The nanobody covers a surface of its target, a putative BolA-superfamily transcriptional regulator from Gammaproteobacteria, where helices lie beside exposed β-strands and neighboring loops.

Target sequence: MIEDIKNRLSEHFPDSDITVQGEGSHYDLQVISSAFDGVRPVKRQQMVYAAINDWIRDGALHAVNIKAISPSE

Starting nanobody: EVQLVESGGGLVQAGDSLRLSCTASGRTISRYPVAWFRQAPGKEREFVSVIRPDFGITDYADSVRGRFSISADSAKNTVYLQMNSLKPEDTAVYYCAVNLHPGVIVARDEEDYDHWGQGTQVTVSS

Backbone model:
């Protein structure tokens, strides 16, 4: 599952730094991308969520923590 | 320190509706996942529904999907569970819980939650 999440996020955030950690159905996602420059924190999380919402809706992911970082931070 | 107080439980007939409320104090909960769990007599506590109010994500256990609806009123620091088409199997103590860990957008498991209300009894007679 970690590799699947990483691949999916890489497709949605080209040239980003992506860290995926977790076990079972609980995952911590960190995405560092210039796509977040000037973007409010909740909107950043929505952008990352959009890439994986099918897995959340289907119950494959039970808990997701999203840390979305602008490189200029 | 966050405190959660549930209300709205009661005795109803099968097919009836109830609306539960979970009001938080001590902290604004609009940026955190707030969930309903329930525990029927002799059973383990189980997930019912979750919302993160500022994000708008909702999720439901399969057993209640389509019948229950979770919502939030952030101005009142309150989360609601609208329970329609109630069945005797829905009889349980309903608990509200919040996950205050920064960045969590959804959490479905009991162990994900540190702060719990006292519970409100819902009894559905046939």
């Amino acid at each position: 599952m970690i590799e699947d999440i990483k691949n999916r996020l890489s497709e949605h955030f080209p040239d980003s730094d992506i860290t995926v950690q977790g076990e079972g159905s609980h995952y911590d996602l960190q995405v560092i991308s210039s796509a977040f420059d000037g973007v409010r924190p909740v909107k950043r999380q929505q952008m990352v969520y959009a890439a994986i919402n099918d897995w959340i809706r289907d119950g494959a992911l039970h808990a997701v923590n999203i840390k979305a970082i602008s490189p200029s931070e | 320190e966050v405190q959660l107080v549930e209300s709205g439980g009661g005795l109803v007939q099968a097919g009836d509706s109830l609306r539960l409320s979970c009001t938080a104090s001590g902290r604004t909960i609009s940026r955190y996942p707030v969930a309903w769990f329930r525990q029927a007599p002799g059973k383990e506590r189980e997930f019912v529904s979750v919302i993160r109010p500022d994000f708008g994500i909702t999720d439901y256990a399969d057993s209640v999907r389509g019948r229950f609806s979770i919502s939030a009123d952030s101005a009142k620091n309150t989360v609601y569970l609208q329970m329609n088409s109630l069945k005797p199997e829905d009889t349980a103590v309903y608990y509200c819980a919040v996950n205050l860990h920064p960045g969590v957008i959804v959490a479905r498991d009991e162990e994900d939650y540190d702060h719990w209300g006292q519970g409100t009894q819902v009894t559905v007679s046939s």

All structures and binding outcomes here are computational estimates, and none has been measured. Numbering is sequential along each chain and does not follow an antibody scheme.

In the starting model, the binder's CDR3 runs along a target strand, and its Gly103, Ile105, Val106 and Arg108 form backbone hydrogen bonds with the target's Ile66, Val64 and His62. Farther along the loop, Asp109 and Asp112 reach the target's His26. CDR2 faces a helix, where the binder's Arg52, Phe55 and Ile57 meet a patch made of the target's Val42, Gln45, Gln46 and Tyr49. Every substitution below is in the binder, and each mutant is built on and compared with the running best, which begins as this starting design.

The predicted verdict on D59K is reduced binding. Asp59, in CDR2, only grazes the target's Ile56, and the lysine mutant cannot be placed on the target reliably. Reversing the charge near the target's Arg57 may be unfavorable, but so faint an original contact does not establish a cause.

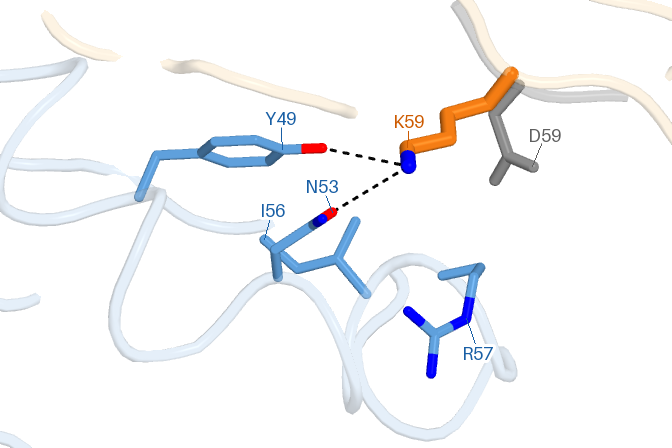
D59K near the target's Tyr49, Asn53, Ile56 and Arg57, with the old side chain in gray, the new one in orange and target residues in blue. Here and below, any dashes link polar atoms that lie close in one sampled model; some don't hold up in repeat predictions, and the text doesn't count them.

The combination of R52E, G103Y and A107L is predicted to be strongly unfavorable for binding. It reverses the charge of Arg52, which hydrogen-bonds to the target's Gln45, and adds bulk at two CDR3 positions: Gly103, whose backbone bonds to the target's Gln45 and Ile66, and Ala107, which brushes its His62 and Ala63. No dependable complex emerges, and the loss cannot be assigned to any one substitution.

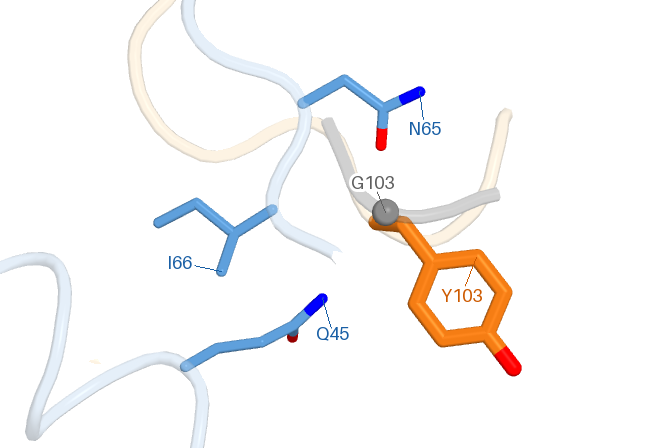
G103Y with the target's Gln45, Asn65 and Ile66.

Against the running best, D112E comes out far worse in predicted binding. Asp112 in CDR3 hydrogen-bonds to the target's His26, whereas the glutamate mutant has no well-defined position on the target. Glutamate keeps the charge but is a methylene longer, which suggests that the reach of the carboxylate matters here.

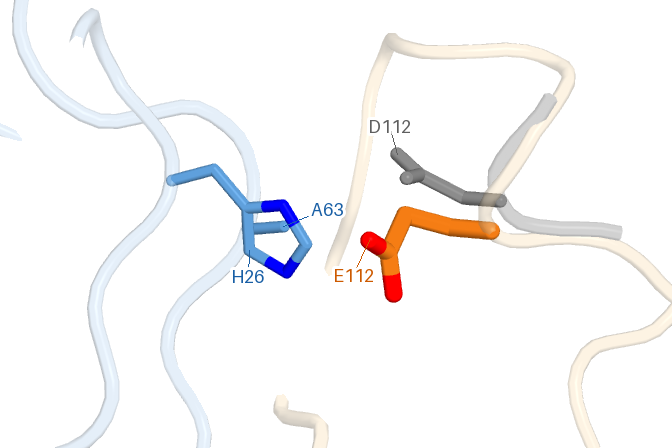
D112E with the target's His26 and Ala63.

In terms of predicted binding, the mutant with D54E, D59S and A107G is a long step backward from the running best. All three original residues make only glancing contact: Asp54 in CDR2 with the target's Val42 and Gln46, Asp59 with its Ile56, and Ala107 with its His62 and Ala63. The mutant's placement is uncertain, and these contacts do little to explain why. Glycine could loosen CDR3, but that effect is not tested alone.

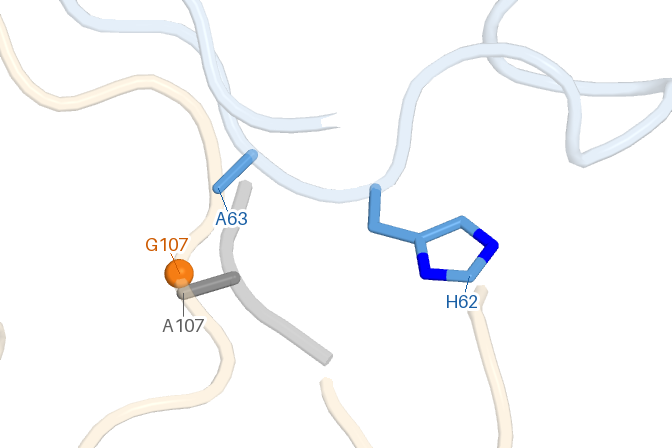
A107G with the target's His62 and Ala63.

When D109S is introduced into the running best, modelled binding is greatly weakened. Asp109 in CDR3 lies against the target's His26 and His62 and hydrogen-bonds to both. Serine is shorter and uncharged, so it probably cannot bridge the two rings, and the mutant finds no convincing fit.

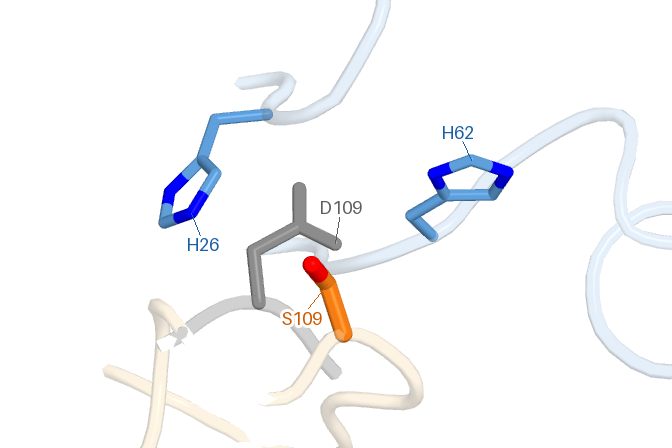
D109S with the target's His26 and His62.

The computed verdict on G103F, A107Q and D109N together is sharply reduced binding. Larger side chains replace Gly103 and Ala107 along the target strand, and a neutral amide replaces the carboxylate between the target's histidines. The binding mode is left unresolved. Asparagine keeps the size of aspartate, so the result is consistent with a need for charge at 109, though either of the other substitutions could be responsible.

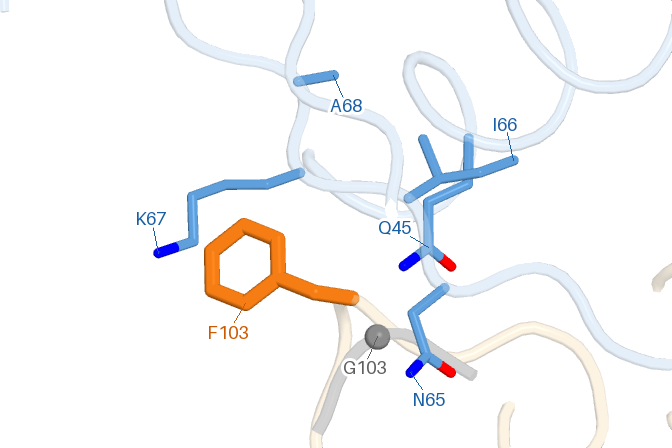
G103F with the target's Gln45, Asn65, Ile66, Lys67 and Ala68.

D109Y on its own is predicted to be very unfavorable for binding. Tyrosine can stack with histidine, but no credible complex forms to show such a contact. The likely cost is the loss of the compact carboxylate that bonds to both His26 and His62 on the target.

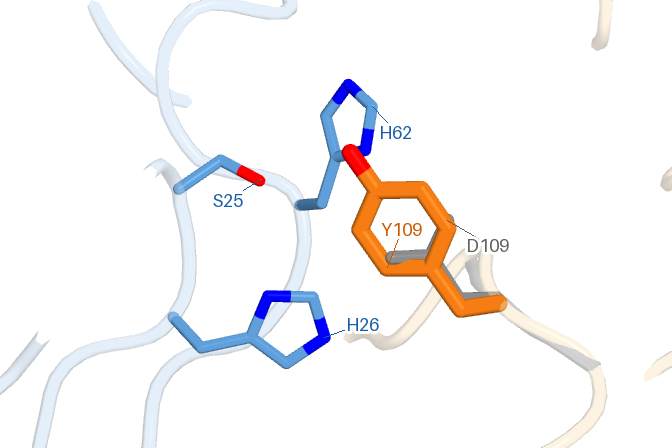
D109Y, laid onto the earlier design's pose, with the target's Ser25, His26 and His62.

Compared with the running best, A107S is expected to bind far worse. Ala107 hardly meets the target's His62 and Ala63, yet adding a hydroxyl leaves the nanobody without a reliable placement. Its contacts do not account for this. Because it sits between the strand-pairing Val106 and Arg108, alanine may help maintain the shape of the loop.

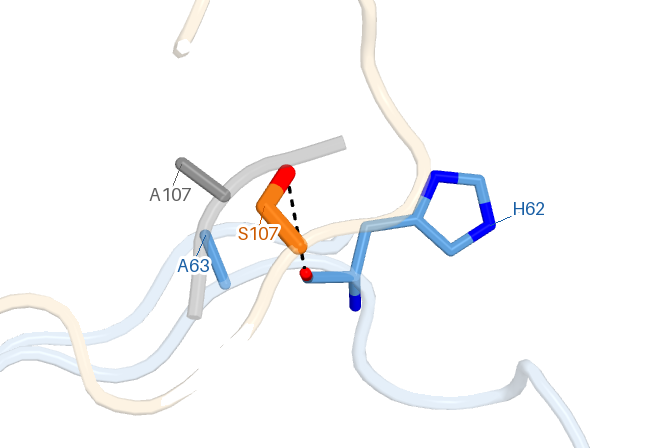
A107S with the target's His62 and Ala63.

For predicted binding, the set D54G, V104I and D109Y is a large setback from the running best. It removes a side chain at the edge of CDR2, enlarges the CDR3 valine resting against the target's Asn65, and again replaces the aspartate between the target's histidines. The complex is poorly defined. Since D109Y alone has a similar effect, little can be learned about the other two.

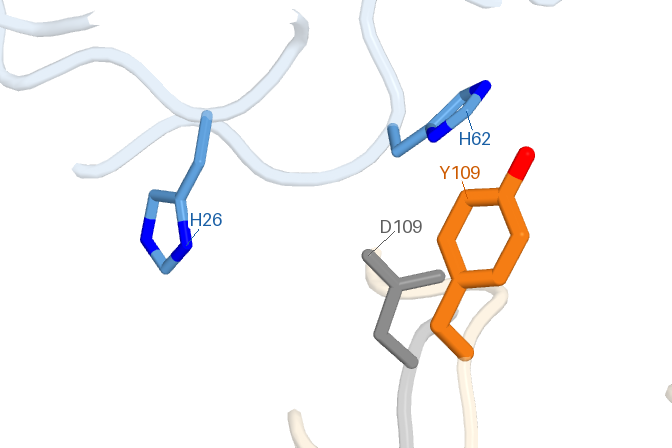
D109Y with the target's His26 and His62.

With D54Y in the running best, computed binding is much weakened. Asp54 only skims the target's Val42 and Gln46, and the tyrosine mutant yields no trustworthy arrangement. The contacts leave this unexplained, although aspartate often stabilizes turns and may do so in CDR2.

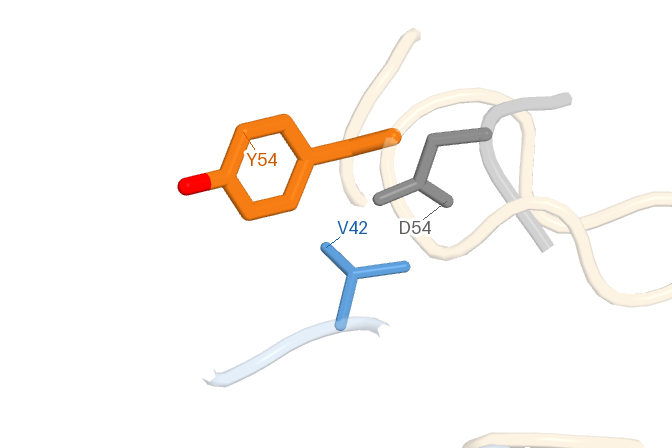
D54Y with the target's Val42.

The modelled verdict on R52A, V104I and V106S is heavily reduced binding. Alanine cannot make the side-chain hydrogen bond from Arg52 to the target's Gln45, isoleucine adds bulk beside its Asn65, and serine gives up the nonpolar surface that Val106 presses against its Ile56 and Val64. No clear binding mode remains. The changes at 52 and 106 are both plausible causes, but neither is isolated.

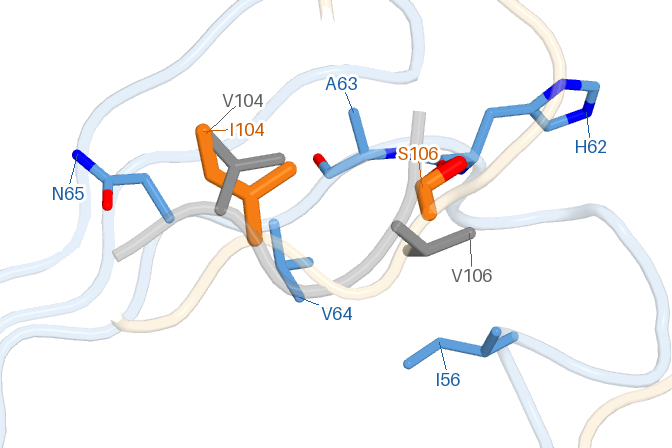
V106S and V104I with the target's Ile56, His62, Ala63, Val64 and Asn65.

V104T is predicted to be favorable for binding. Val104 simply rests against the target's Asn65, while Thr104 hydrogen-bonds to it. Threonine keeps the branched shape that suits an extended strand and swaps a methyl for a hydroxyl, apparently a better partner for a polar amide. This mutant becomes the running best.

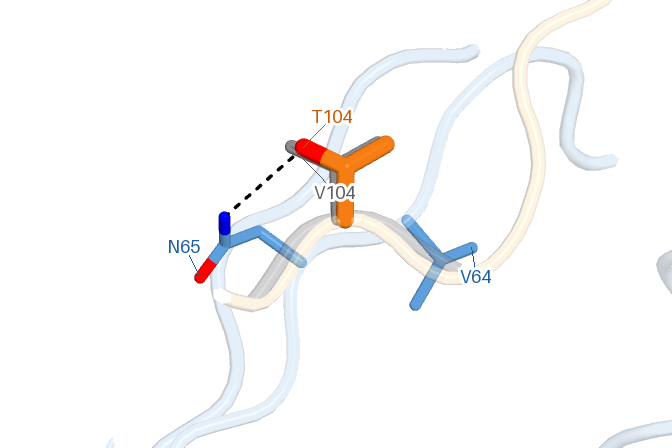
V104T with the target's Val64 and Asn65.

Set against that running best, the mutant with H101N, G103D and R108K, all in CDR3, is better in predicted binding. Asp103 keeps the backbone pairing with the target's Ile66 and now lies along its Lys67, forming a salt bridge. Lys108 retains the arginine's contacts with the target's His62 and adds a hydrogen bond to the backbone of its Ile56. Asn101, like the histidine before it, only grazes the target's Asn65.

Nearby, the backbone bond to the target's Gln45 passes from position 103 to the binder's Pro102, which loses its bond to Asn65, and the binder's Ile105 loses its packing against the target's Val64. The salt bridge and the lysine's new bond are both reasonable sources of the gain, but their effects cannot be separated. All three substitutions are carried forward.

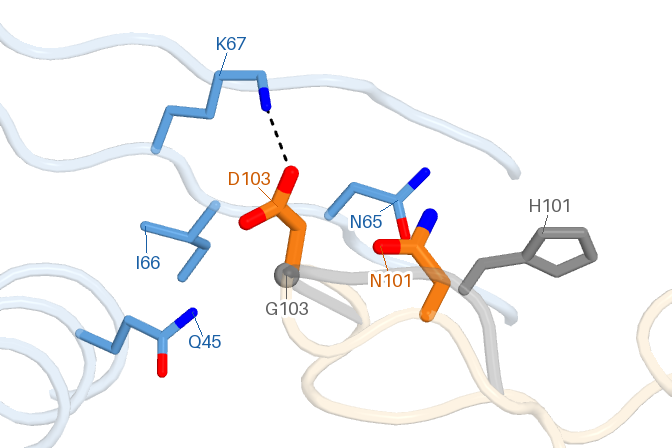
G103D and H101N with the target's Gln45, Asn65, Ile66 and Lys67.

In terms of expected binding, combining D103L, K108E and D112T is a major step backward from the running best. Leucine cannot form the salt bridge to the target's Lys67, glutamate cannot donate the lysine's hydrogen bond to the backbone of its Ile56, and threonine replaces the carboxylate at its His26. The mutant cannot be positioned with any certainty, and any of these changes could contribute.

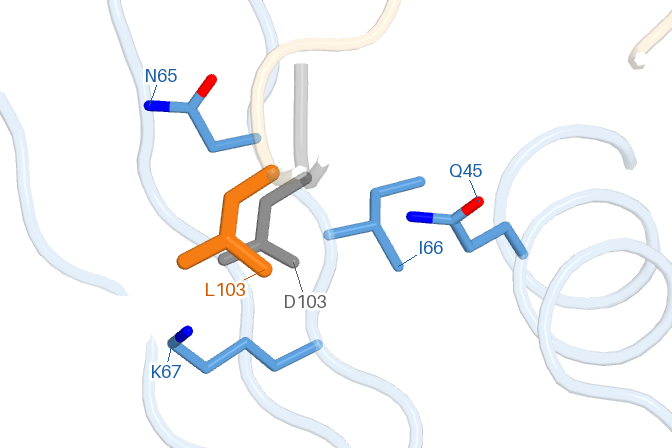
D103L, laid onto the earlier design's pose, with the target's Gln45, Asn65, Ile66 and Lys67.

When A107S is introduced into the current running best, predicted binding is greatly weakened, as it is in the starting design. This time the model shows the consequences. Ser107 sits more closely against the target's Ala63, but the binder's Val106 loses its packing against the target's Ile56 and Val64, and Lys108 loses its bond to the Ile56 backbone. The serine appears to shift the loop at the expense of both neighbors.

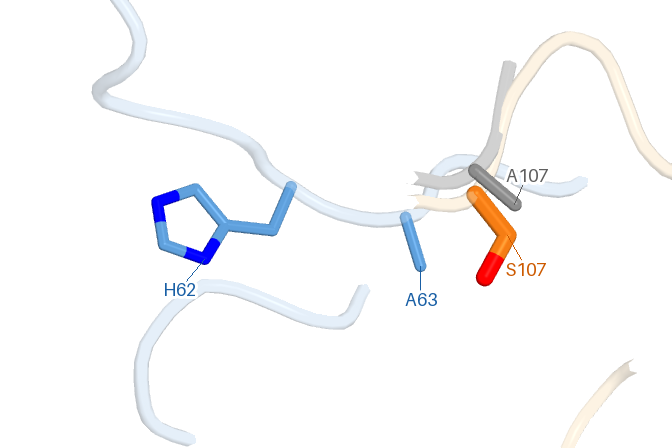
A107S with the target's His62 and Ala63.

The predicted verdict on F55L is improved binding. Phe55 in CDR2 touches the target's Val42, Gln45, Gln46 and Tyr49. Leu55 gives up Tyr49, keeps the others and gains a hydrogen bond from its backbone to Gln46. The smaller hydrophobic side chain may let the loop settle more snugly against the helix. This mutant becomes the running best.

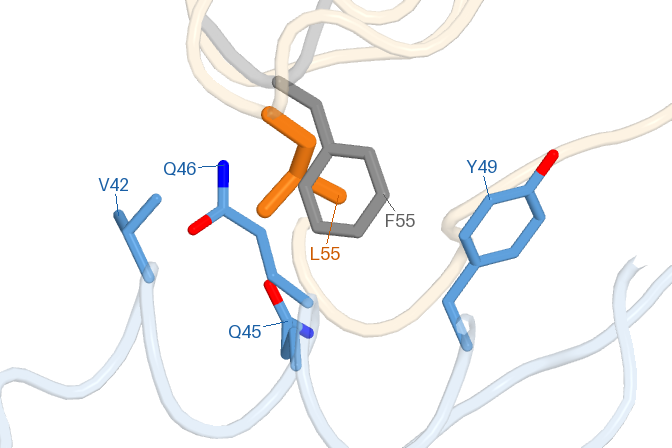
F55L with the target's Val42, Gln45, Gln46 and Tyr49.

I57Y is computed to be unfavorable for binding. Ile57 in CDR2 leans on the target's Tyr49. Tyr57 keeps that contact and also reaches the target's Ile56, while the binder's Val106 picks up contact with the target's Ala63. However, the binder's Leu55 loses both its packing against Gln45 and its backbone bond to Gln46. The larger ring seems to displace CDR2, costing more than the added contacts return, and Ile57 is retained.

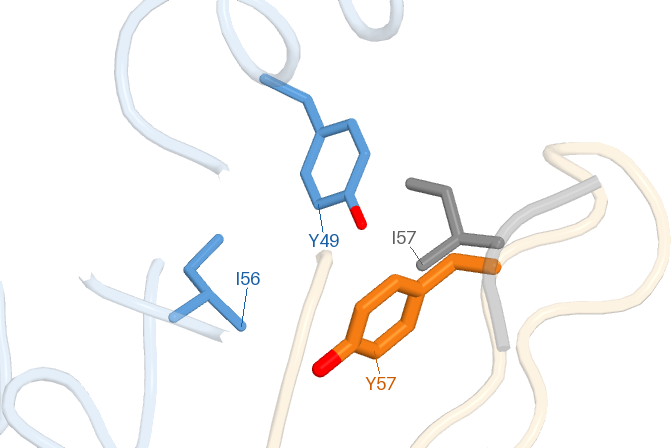
I57Y with the target's Tyr49 and Ile56.

The best design overall carries F55L, H101N, G103D, V104T and R108K. It is predicted to bind far better than the starting nanobody, with moderate confidence in the modelled interface.

Final nanobody: EVQLVESGGGLVQAGDSLRLSCTASGRTISRYPVAWFRQAPGKEREFVSVIRPDLGITDYADSVRGRFSISADSAKNTVYLQMNSLKPEDTAVYYCAVNLNPDTIVAKDEEDYDHWGQGTQVTVSS

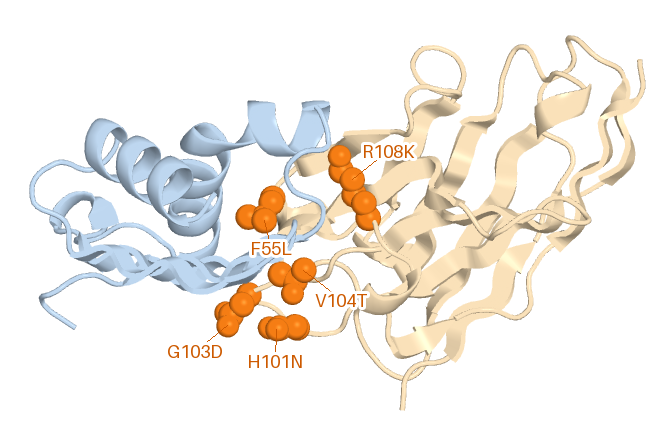
The whole final complex, with the target in pale blue, the binder in pale orange and the side chains that differ from the start as orange spheres.

For this target, the predictions favor a CDR3 that pairs its backbone with the target's His62, Val64 and Ile66. The binder's Ile105 and Val106 supply the hydrophobic center, covering the target's Tyr49, Ile56, Val64 and Ile66. Around them, the favored side chains are polar and matched to their partners: threonine at 104 for the target's Asn65, and aspartates at 109 and 112 for its histidines. Aspartate at 103, facing the target's Lys67, and lysine at 108, reaching the backbone of its Ile56, are supported only as part of a combined change. On the helix, the models favor medium-sized aliphatic residues, Leu55 and Ile57, over the aromatics tried there, and the binder's Arg52 keeps its hydrogen bond to the target's Gln45.

The predictions argue against replacing Asp109, lengthening Asp112, or putting tyrosine at 57. They also favor keeping Asp54, Asp59 and Ala107, which show that a residue with little direct contact is not necessarily free to change.